The surface covered by the binder combines helix, loop and a little strand, and brings together residues from both ends of the target chain. The target is UPF0235 protein COY27_00665 from Candidatus Woesearchaeota, and the binder is a 124-residue nanobody (VHH). All structures and binding outcomes described here are computed rather than measured.

Target sequence: MDLNDYIKDGLIKVKVTPNASRTELKFMTKALKLYLQAVPEKGKANAAVIKFFKKEYGLKVEIKSGELSREKVLRVFE

Starting nanobody: QVQLVESGGGSVQAGGSLRLSCAASGSTSSILTKAWFRQAPGKGREGVAVINVYTRYADAVKGRFTISQDNAKNTLYLQMNSLKPEDTAMYYCAADRKFVPGRRWLLPENYAYWGQGTQVTVSS

This is the structural model for those sequences.
């Protein structure tokens, strides 16, 4: 499985877990999980999600829904 | 690291079909962009098809070629139908970790991993 399996109609559903020991993306059968290192504040968590996809994949994303939730929908716009 | 190995090339008559395969091994879950390139003698490598967030094709192959993948087998495919003599080339599988947006998918320098190529020859 790779990231392409989790992108539908330009949208990515991801479950975000802050305060992880390291930042990593896990490709689970029914879910895409993003672990973020030491990001306790919600505004900083969202910025870290956006930064992660840009840095690691070159994807520009925005939070389409779930801005205050661990279960987020991201929109890919470039 | 990622290793790519192409297969399925060969010789066919114009109008025929071939299906190319690209088997990927290594850290394949980290790959986002996968593409087919081709190179005819005396010419540069040119993009044929890409699959990432989007699927795109070079104008010369639209409607005739289809890129697809089988995630369970870590395999990328190129189904080539209605082949023409001008499709004769060495075909290469290429991959990169990052999304390659817009027309930049056509540029070989945006791809970190390459296969050795498989020859496709289409005779009149």
């Amino acid at each position: 499985m790779d990231l392409n399996d989790y992108i539908k109609d330009g949208l990515i559903k991801v479950k975000v877990t802050p305060n992880a020991s390291r930042t990593e993306l896990k490709f689970m059968t029914k879910a895409l999980k993003l672990y973020l290192q030491a990001v306790p504040e919600k505004g900083k968590a969202n910025a870290a999600v956006i930064k992660f996809f840009k840095k690691e994949y070159g994807l520009k994303v925005e939070i389409k829904s779930g801005e205050l939730s661990r279960e987020k929908v991201l929109r890919v716009f470039e | 690291q990622v290793q790519l190995v192409e297969s399925g090339g060969g010789s066919v008559q114009a109008g025929g079909s071939l299906r190319l395969s690209c088997a990927a091994s290594g850290s394949t879950s980290s790959i986002l962009t996968k593409a087919w390139f081709r190179q005819a003698p005396g010419k540069g490598r040119e993009g044929v098809a890409v699959i990432n967030v989007y699927t795109r094709y070079a104008d010369a192959v639209k409607g005739r070629f289809t890129i697809s993948q089988d995630n369970a087998k870590n395999t990328l495919y190129l189904q080539m139908n209605s082949l023409k003599p001008e499709d004769t080339a060495m075909y290469y599988c290429a991959a990169d970790r990052k999304f390659v947006p817009g027309r930049r998918w056509l540029l070989p320098e945006n791809y970190a991993y390459w296969g050795q190529g498989t020859q496709v020859t289409v005779s009149s």

Residues are numbered sequentially along each chain, not by an antibody scheme. Each step makes a substitution in the best design so far, initially the starting nanobody, whose position on the target cannot be modelled with confidence.

Step 1 makes K98S in CDR3, replacing a long, positively charged side chain whose contacts cannot be assigned. The variant has lower predicted affinity for the target than the starting design. Its placement is also uncertain, so no particular interaction accounts for the loss, and the lysine stays.

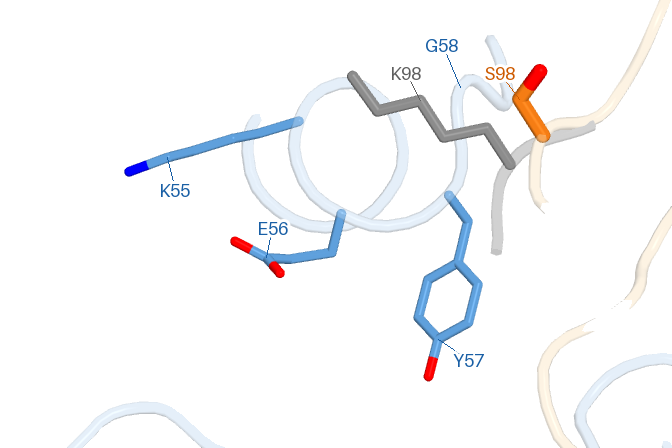
K98S, with the old side chain in gray, the new one in orange, and target Lys55, Glu56, Tyr57 and Gly58 in blue. Each close-up shows one of several predicted models, with close polar atoms joined by dashes; only those that persist from model to model count as bonds in the text.

Step 2, L32F, puts an aromatic ring in place of a CDR1 leucine with no established partners. With L32F, the complex is predicted to stay about as stable as before. No reliable binding mode emerges. Phenylalanine appears tolerated without offering an advantage, and it is not carried forward.

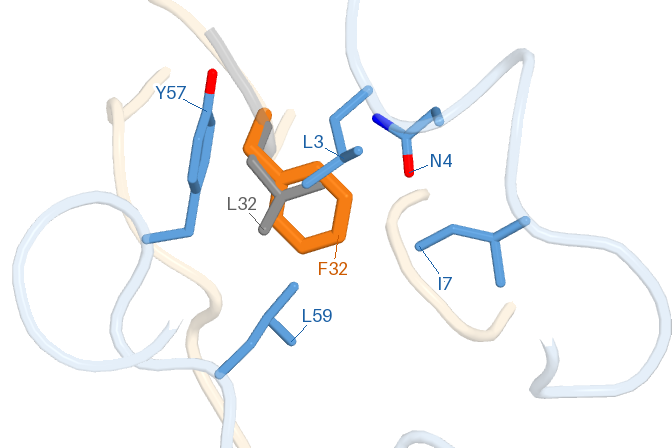
L32F, shown with target Leu3, Asn4, Ile7, Tyr57 and Leu59.

Step 3 introduces R97K in CDR3, where the contacts of the arginine are likewise undefined. The call for R97K is that predicted binding is essentially flat. The complex remains unresolved, although the conserved positive charge may explain why little changes. The binder keeps Arg97.

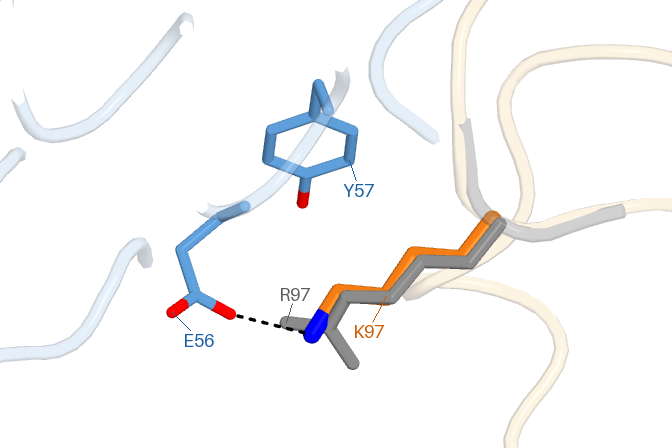
R97K, shown with target Glu56 and Tyr57.

Step 4 returns to binder Leu32, still without assigned contacts, and shortens it with L32V. The effect on predicted binding is negative. The variant has no dependable placement, so it is only a conjecture that valine, which branches closer to the backbone, lacks the necessary reach.

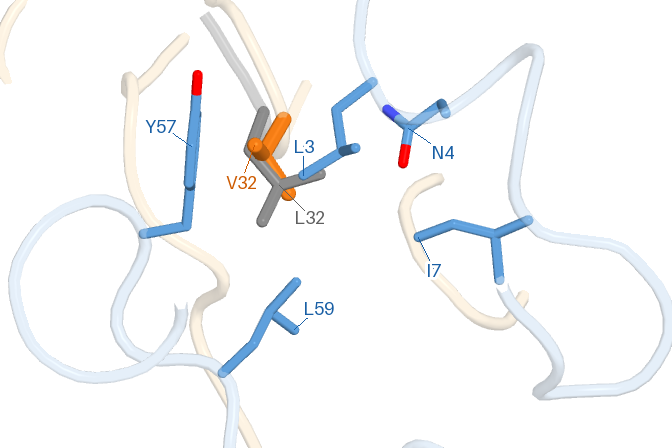
L32V, shown with target Leu3, Asn4, Ile7, Tyr57 and Leu59.

Step 5, S29F, exchanges a small polar CDR1 residue of undetermined contacts for a large hydrophobic one. Upon this substitution, the complex is expected to form less readily. The model is too uncertain to supply a reason, and the serine is retained.

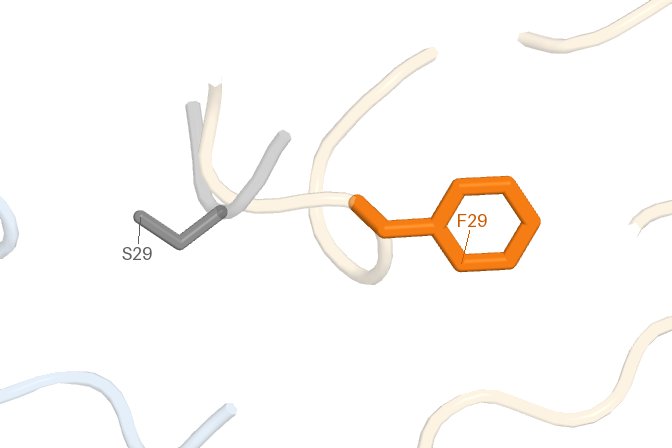
S29F, with the old binder laid onto the new pose and no target residue near enough to draw.

Step 6 removes the side chain of binder Lys98, whose partners remain unknown, through K98G. This variant has lower predicted affinity than the starting design. It yields no trustworthy contacts, but since serine and glycine both fall short, the length or charge of lysine probably contributes. Glycine may also loosen the loop.

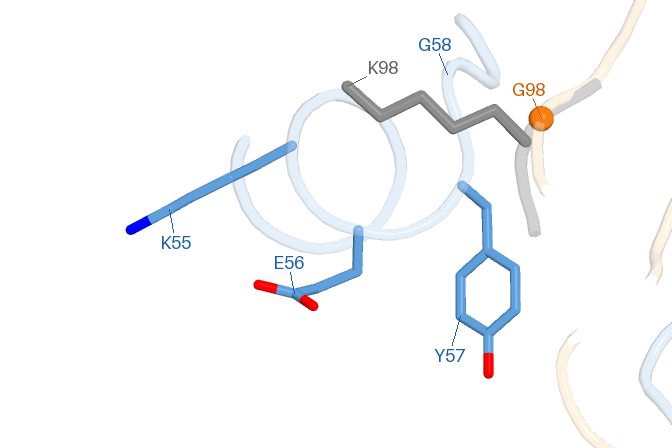
K98G, shown with target Lys55, Glu56, Tyr57 and Gly58.

Step 7, L32W, installs the largest aromatic side chain at binder Leu32, which is not yet reliably located against the target. Owing to L32W, the modelled complex weakens. Its geometry is again unsettled. Given that phenylalanine is tolerated, tryptophan may exceed the available room, and the starting nanobody remains the best design so far.

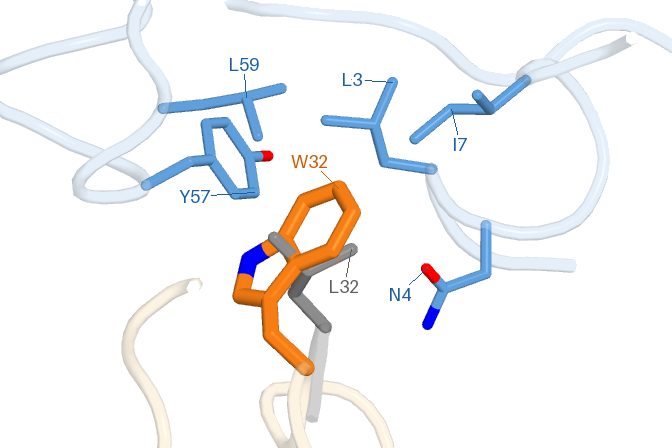
L32W, shown with target Leu3, Asn4, Ile7, Tyr57 and Leu59.

Step 8 moves to CDR2 with Y54W, enlarging a tyrosine for which no contacts can be stated. Here the call is that predicted binding is up. The nanobody now takes a defined position, with its Trp54 lying against target Val76 and Glu78, at the C-terminal end of the chain. The broader indole ring plausibly covers the valine and the nonpolar part of the glutamate better than tyrosine can. Y54W is carried forward.

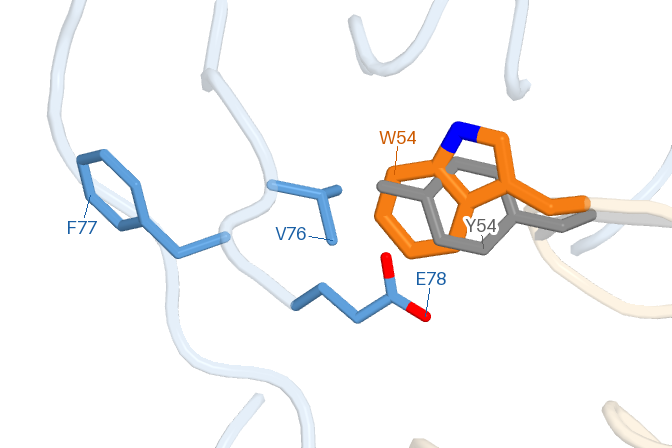
Y54W, shown with target Val76, Phe77 and Glu78.

Step 9 makes L32T. In the best design so far, binder Leu32 rests against target Leu3, Tyr57 and Leu59, while its backbone hydrogen-bonds to target Asn4. The predicted effect of L32T on binding is negative. The binder loses its defined position, probably because a short, polar threonine is a poor match for these largely hydrophobic neighbours. Leucine stays.

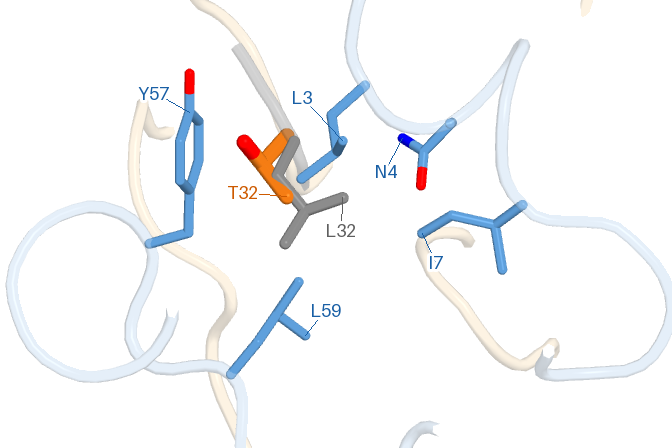
L32T, shown with target Leu3, Asn4, Ile7, Tyr57 and Leu59.

Step 10, I31L, alters the branching of a CDR1 residue that only grazes target Asp2. Upon I31L, the complex is predicted to form about as readily as before. The leucine brushes target Asp2 and Asn4, which suggests a peripheral position where the two isomers are nearly interchangeable. The substitution is not adopted.

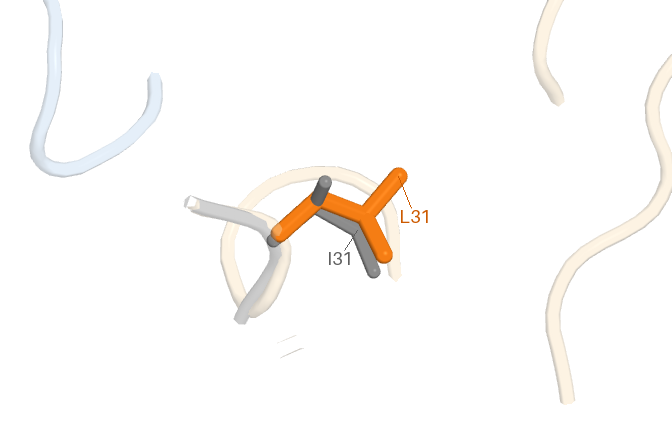
I31L, with no target residue close enough to be drawn.

Step 11 introduces V100F in CDR3, enlarging a valine that makes no persistent contact with the target. The variant has far higher predicted affinity than the best design so far. Binder Phe100 has no lasting contact either, but the nanobody shifts on the target. Its Leu32 gains target Asp2 and leaves Leu59, which binder Trp54 now reaches. Binder Val53 gives up target Val76 and forms a backbone hydrogen bond to Asn4, while the salt bridge from binder Lys34 to target Asp2 disappears. Direct contacts of the ring do not explain the gain, so it may act by shaping CDR3. The best design so far becomes Y54W+V100F.

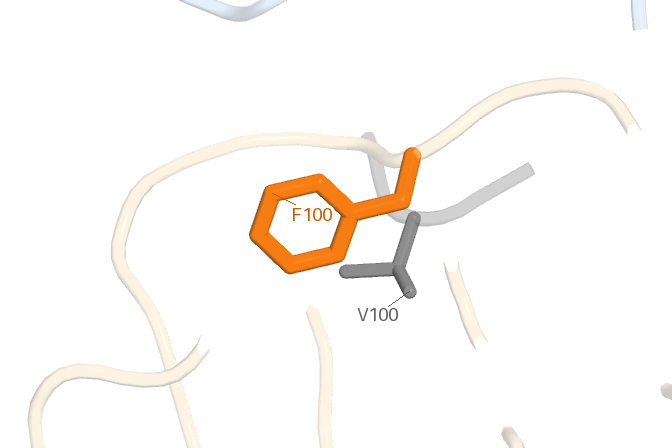
V100F, with no target residue within drawing range.

Step 12, V53K, places a long, charged side chain in CDR2, where the valine sits against target Ile7 and hydrogen-bonds through its backbone to target Asn4. Owing to V53K, the complex is predicted to weaken greatly. The nanobody can no longer be placed reliably. Lysine probably needs more room than is available, and its charge is unsuited to an isoleucine neighbour.

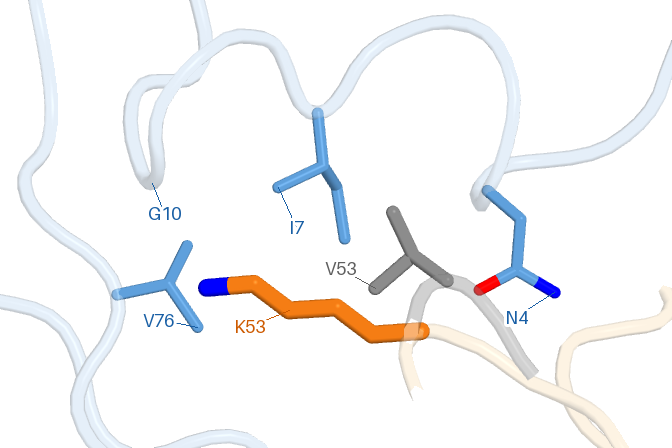
V53K, shown with target Asn4, Ile7, Gly10 and Val76.

Step 13 makes V53M, replacing the same valine beside target Asn4 and Ile7 with a long but uncharged residue. The call for V53M is that predicted binding is sharply down. Once more the defined binding mode is lost. Because methionine is hydrophobic and fares badly too, length is a likelier common cause than charge. Neither substitution is kept.

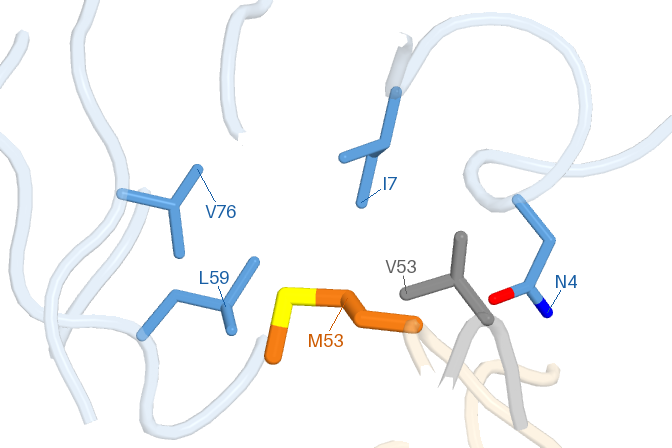
V53M, shown with target Asn4, Ile7, Leu59 and Val76.

Step 14, F99Y, adds a hydroxyl to a CDR3 ring that nestles among target Leu3, Asn4, Ile7 and Leu59. This residue also shares a main-chain hydrogen bond with target Tyr57. The effect of F99Y on computed binding is negative. The tyrosine keeps that bond and the Leu59 contact but loses the others, and the nanobody moves. Binder Ser29 meets target Phe27, binder Leu32 trades target Asp2 for Leu59, and binder Lys34 regains its salt bridge to Asp2. Binder Val53 and Trp54 lose their links to target Asn4 and Leu59, respectively. The hydroxyl is presumably hard to accommodate in this mostly nonpolar site, and phenylalanine is retained.

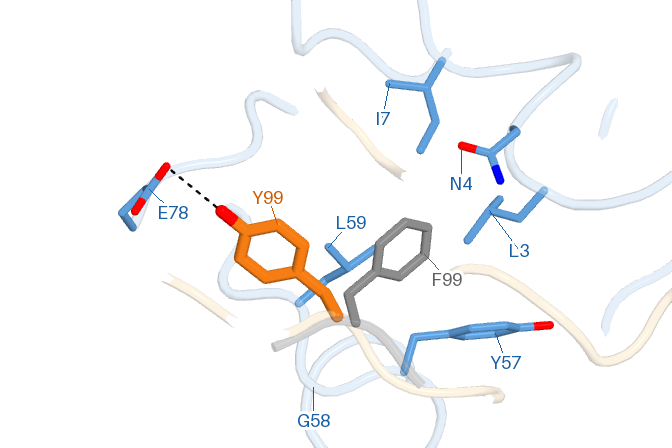
F99Y, shown with target Leu3, Asn4, Ile7, Tyr57, Gly58, Leu59 and Glu78.

Step 15 makes R104W in CDR3, replacing an arginine that lies near the similarly charged target Lys54. Upon R104W, the complex is expected to form far less readily. The tryptophan finds no stable partner on the target. The contacts do not explain the result, since removing a repulsion would ordinarily help. The arginine may support the conformation of its loop, and it stays.

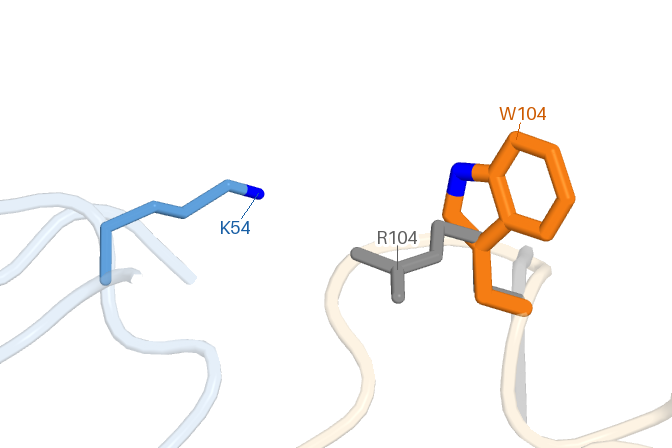
R104W, shown with target Lys54.

Step 16, V53A, trims the CDR2 valine that touches target Ile7 and bonds through its backbone to target Asn4. The variant has higher predicted affinity than the best design so far. Alanine preserves both interactions. Elsewhere, binder Leu32 leaves target Leu3, binder Lys98 leaves target Glu56, and binder Trp54 loses a hydrogen bond to target Glu78. No added contact explains the gain, but relief of crowding would fit both this result and those for lysine and methionine. V53A is carried forward.

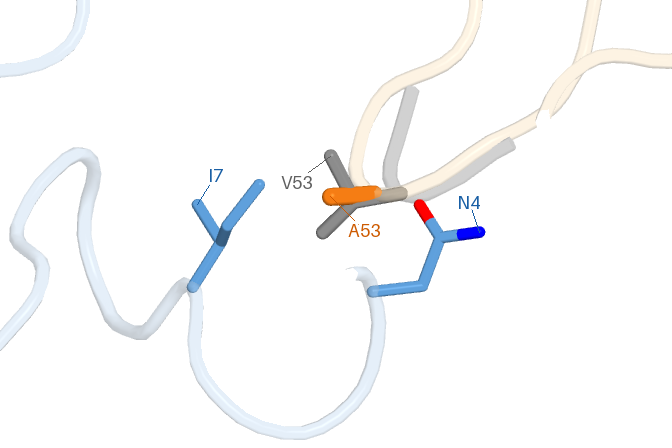
V53A, shown with target Asn4 and Ile7.

The best design overall is V53A+Y54W+V100F. It is predicted to bind far better than the starting nanobody, and its interface is modelled with confidence.

Final sequence: QVQLVESGGGSVQAGGSLRLSCAASGSTSSILTKAWFRQAPGKGREGVAVINAWTRYADAVKGRFTISQDNAKNTLYLQMNSLKPEDTAMYYCAADRKFFPGRRWLLPENYAYWGQGTQVTVSS

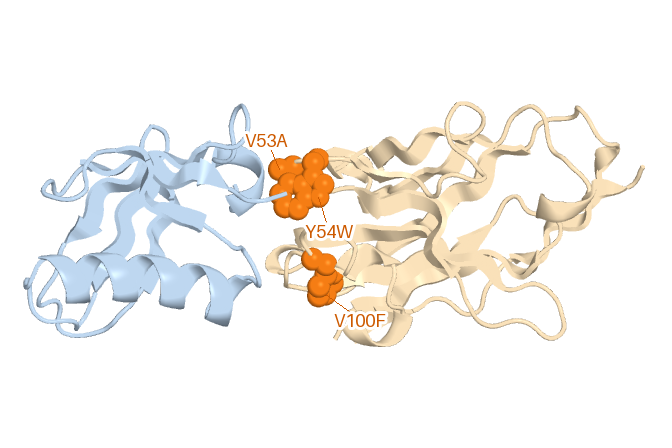
The whole final complex, with the target in pale blue, the binder in pale orange and the side chains that differ from the start as orange spheres.

Against this target, the predictions favor hydrophobic packing supported by backbone hydrogen bonds. Binder Phe99 covers target Leu3, Asn4, Ile7, Tyr57 and Leu59, and does better without a hydroxyl. Binder position 54 favors the broad ring of tryptophan, which spans target Leu59, Val76 and Glu78, whereas position 53 favors a small side chain beside target Ile7, with its backbone bonded to Asn4. At binder position 32, next to target Asp2 and Tyr57, a leucine-sized hydrophobic residue is preferred. Phenylalanine is strongly favored over valine at position 100, apparently through an indirect effect.

Around this core, binder Lys98 lies along target Tyr57 and Gly58 and hydrogen-bonds to the backbone of Lys55. Target Glu78 forms a salt bridge with binder Arg56 and a main-chain hydrogen bond with binder Gly102, although neither binder position is tested. The predictions argue most strongly against long side chains at binder position 53 and tryptophan in place of Arg104. They also disfavor tyrosine at 99 and threonine at 32 and, on the evidence of less certain models, valine or tryptophan at 32, phenylalanine at 29, and serine or glycine at 98.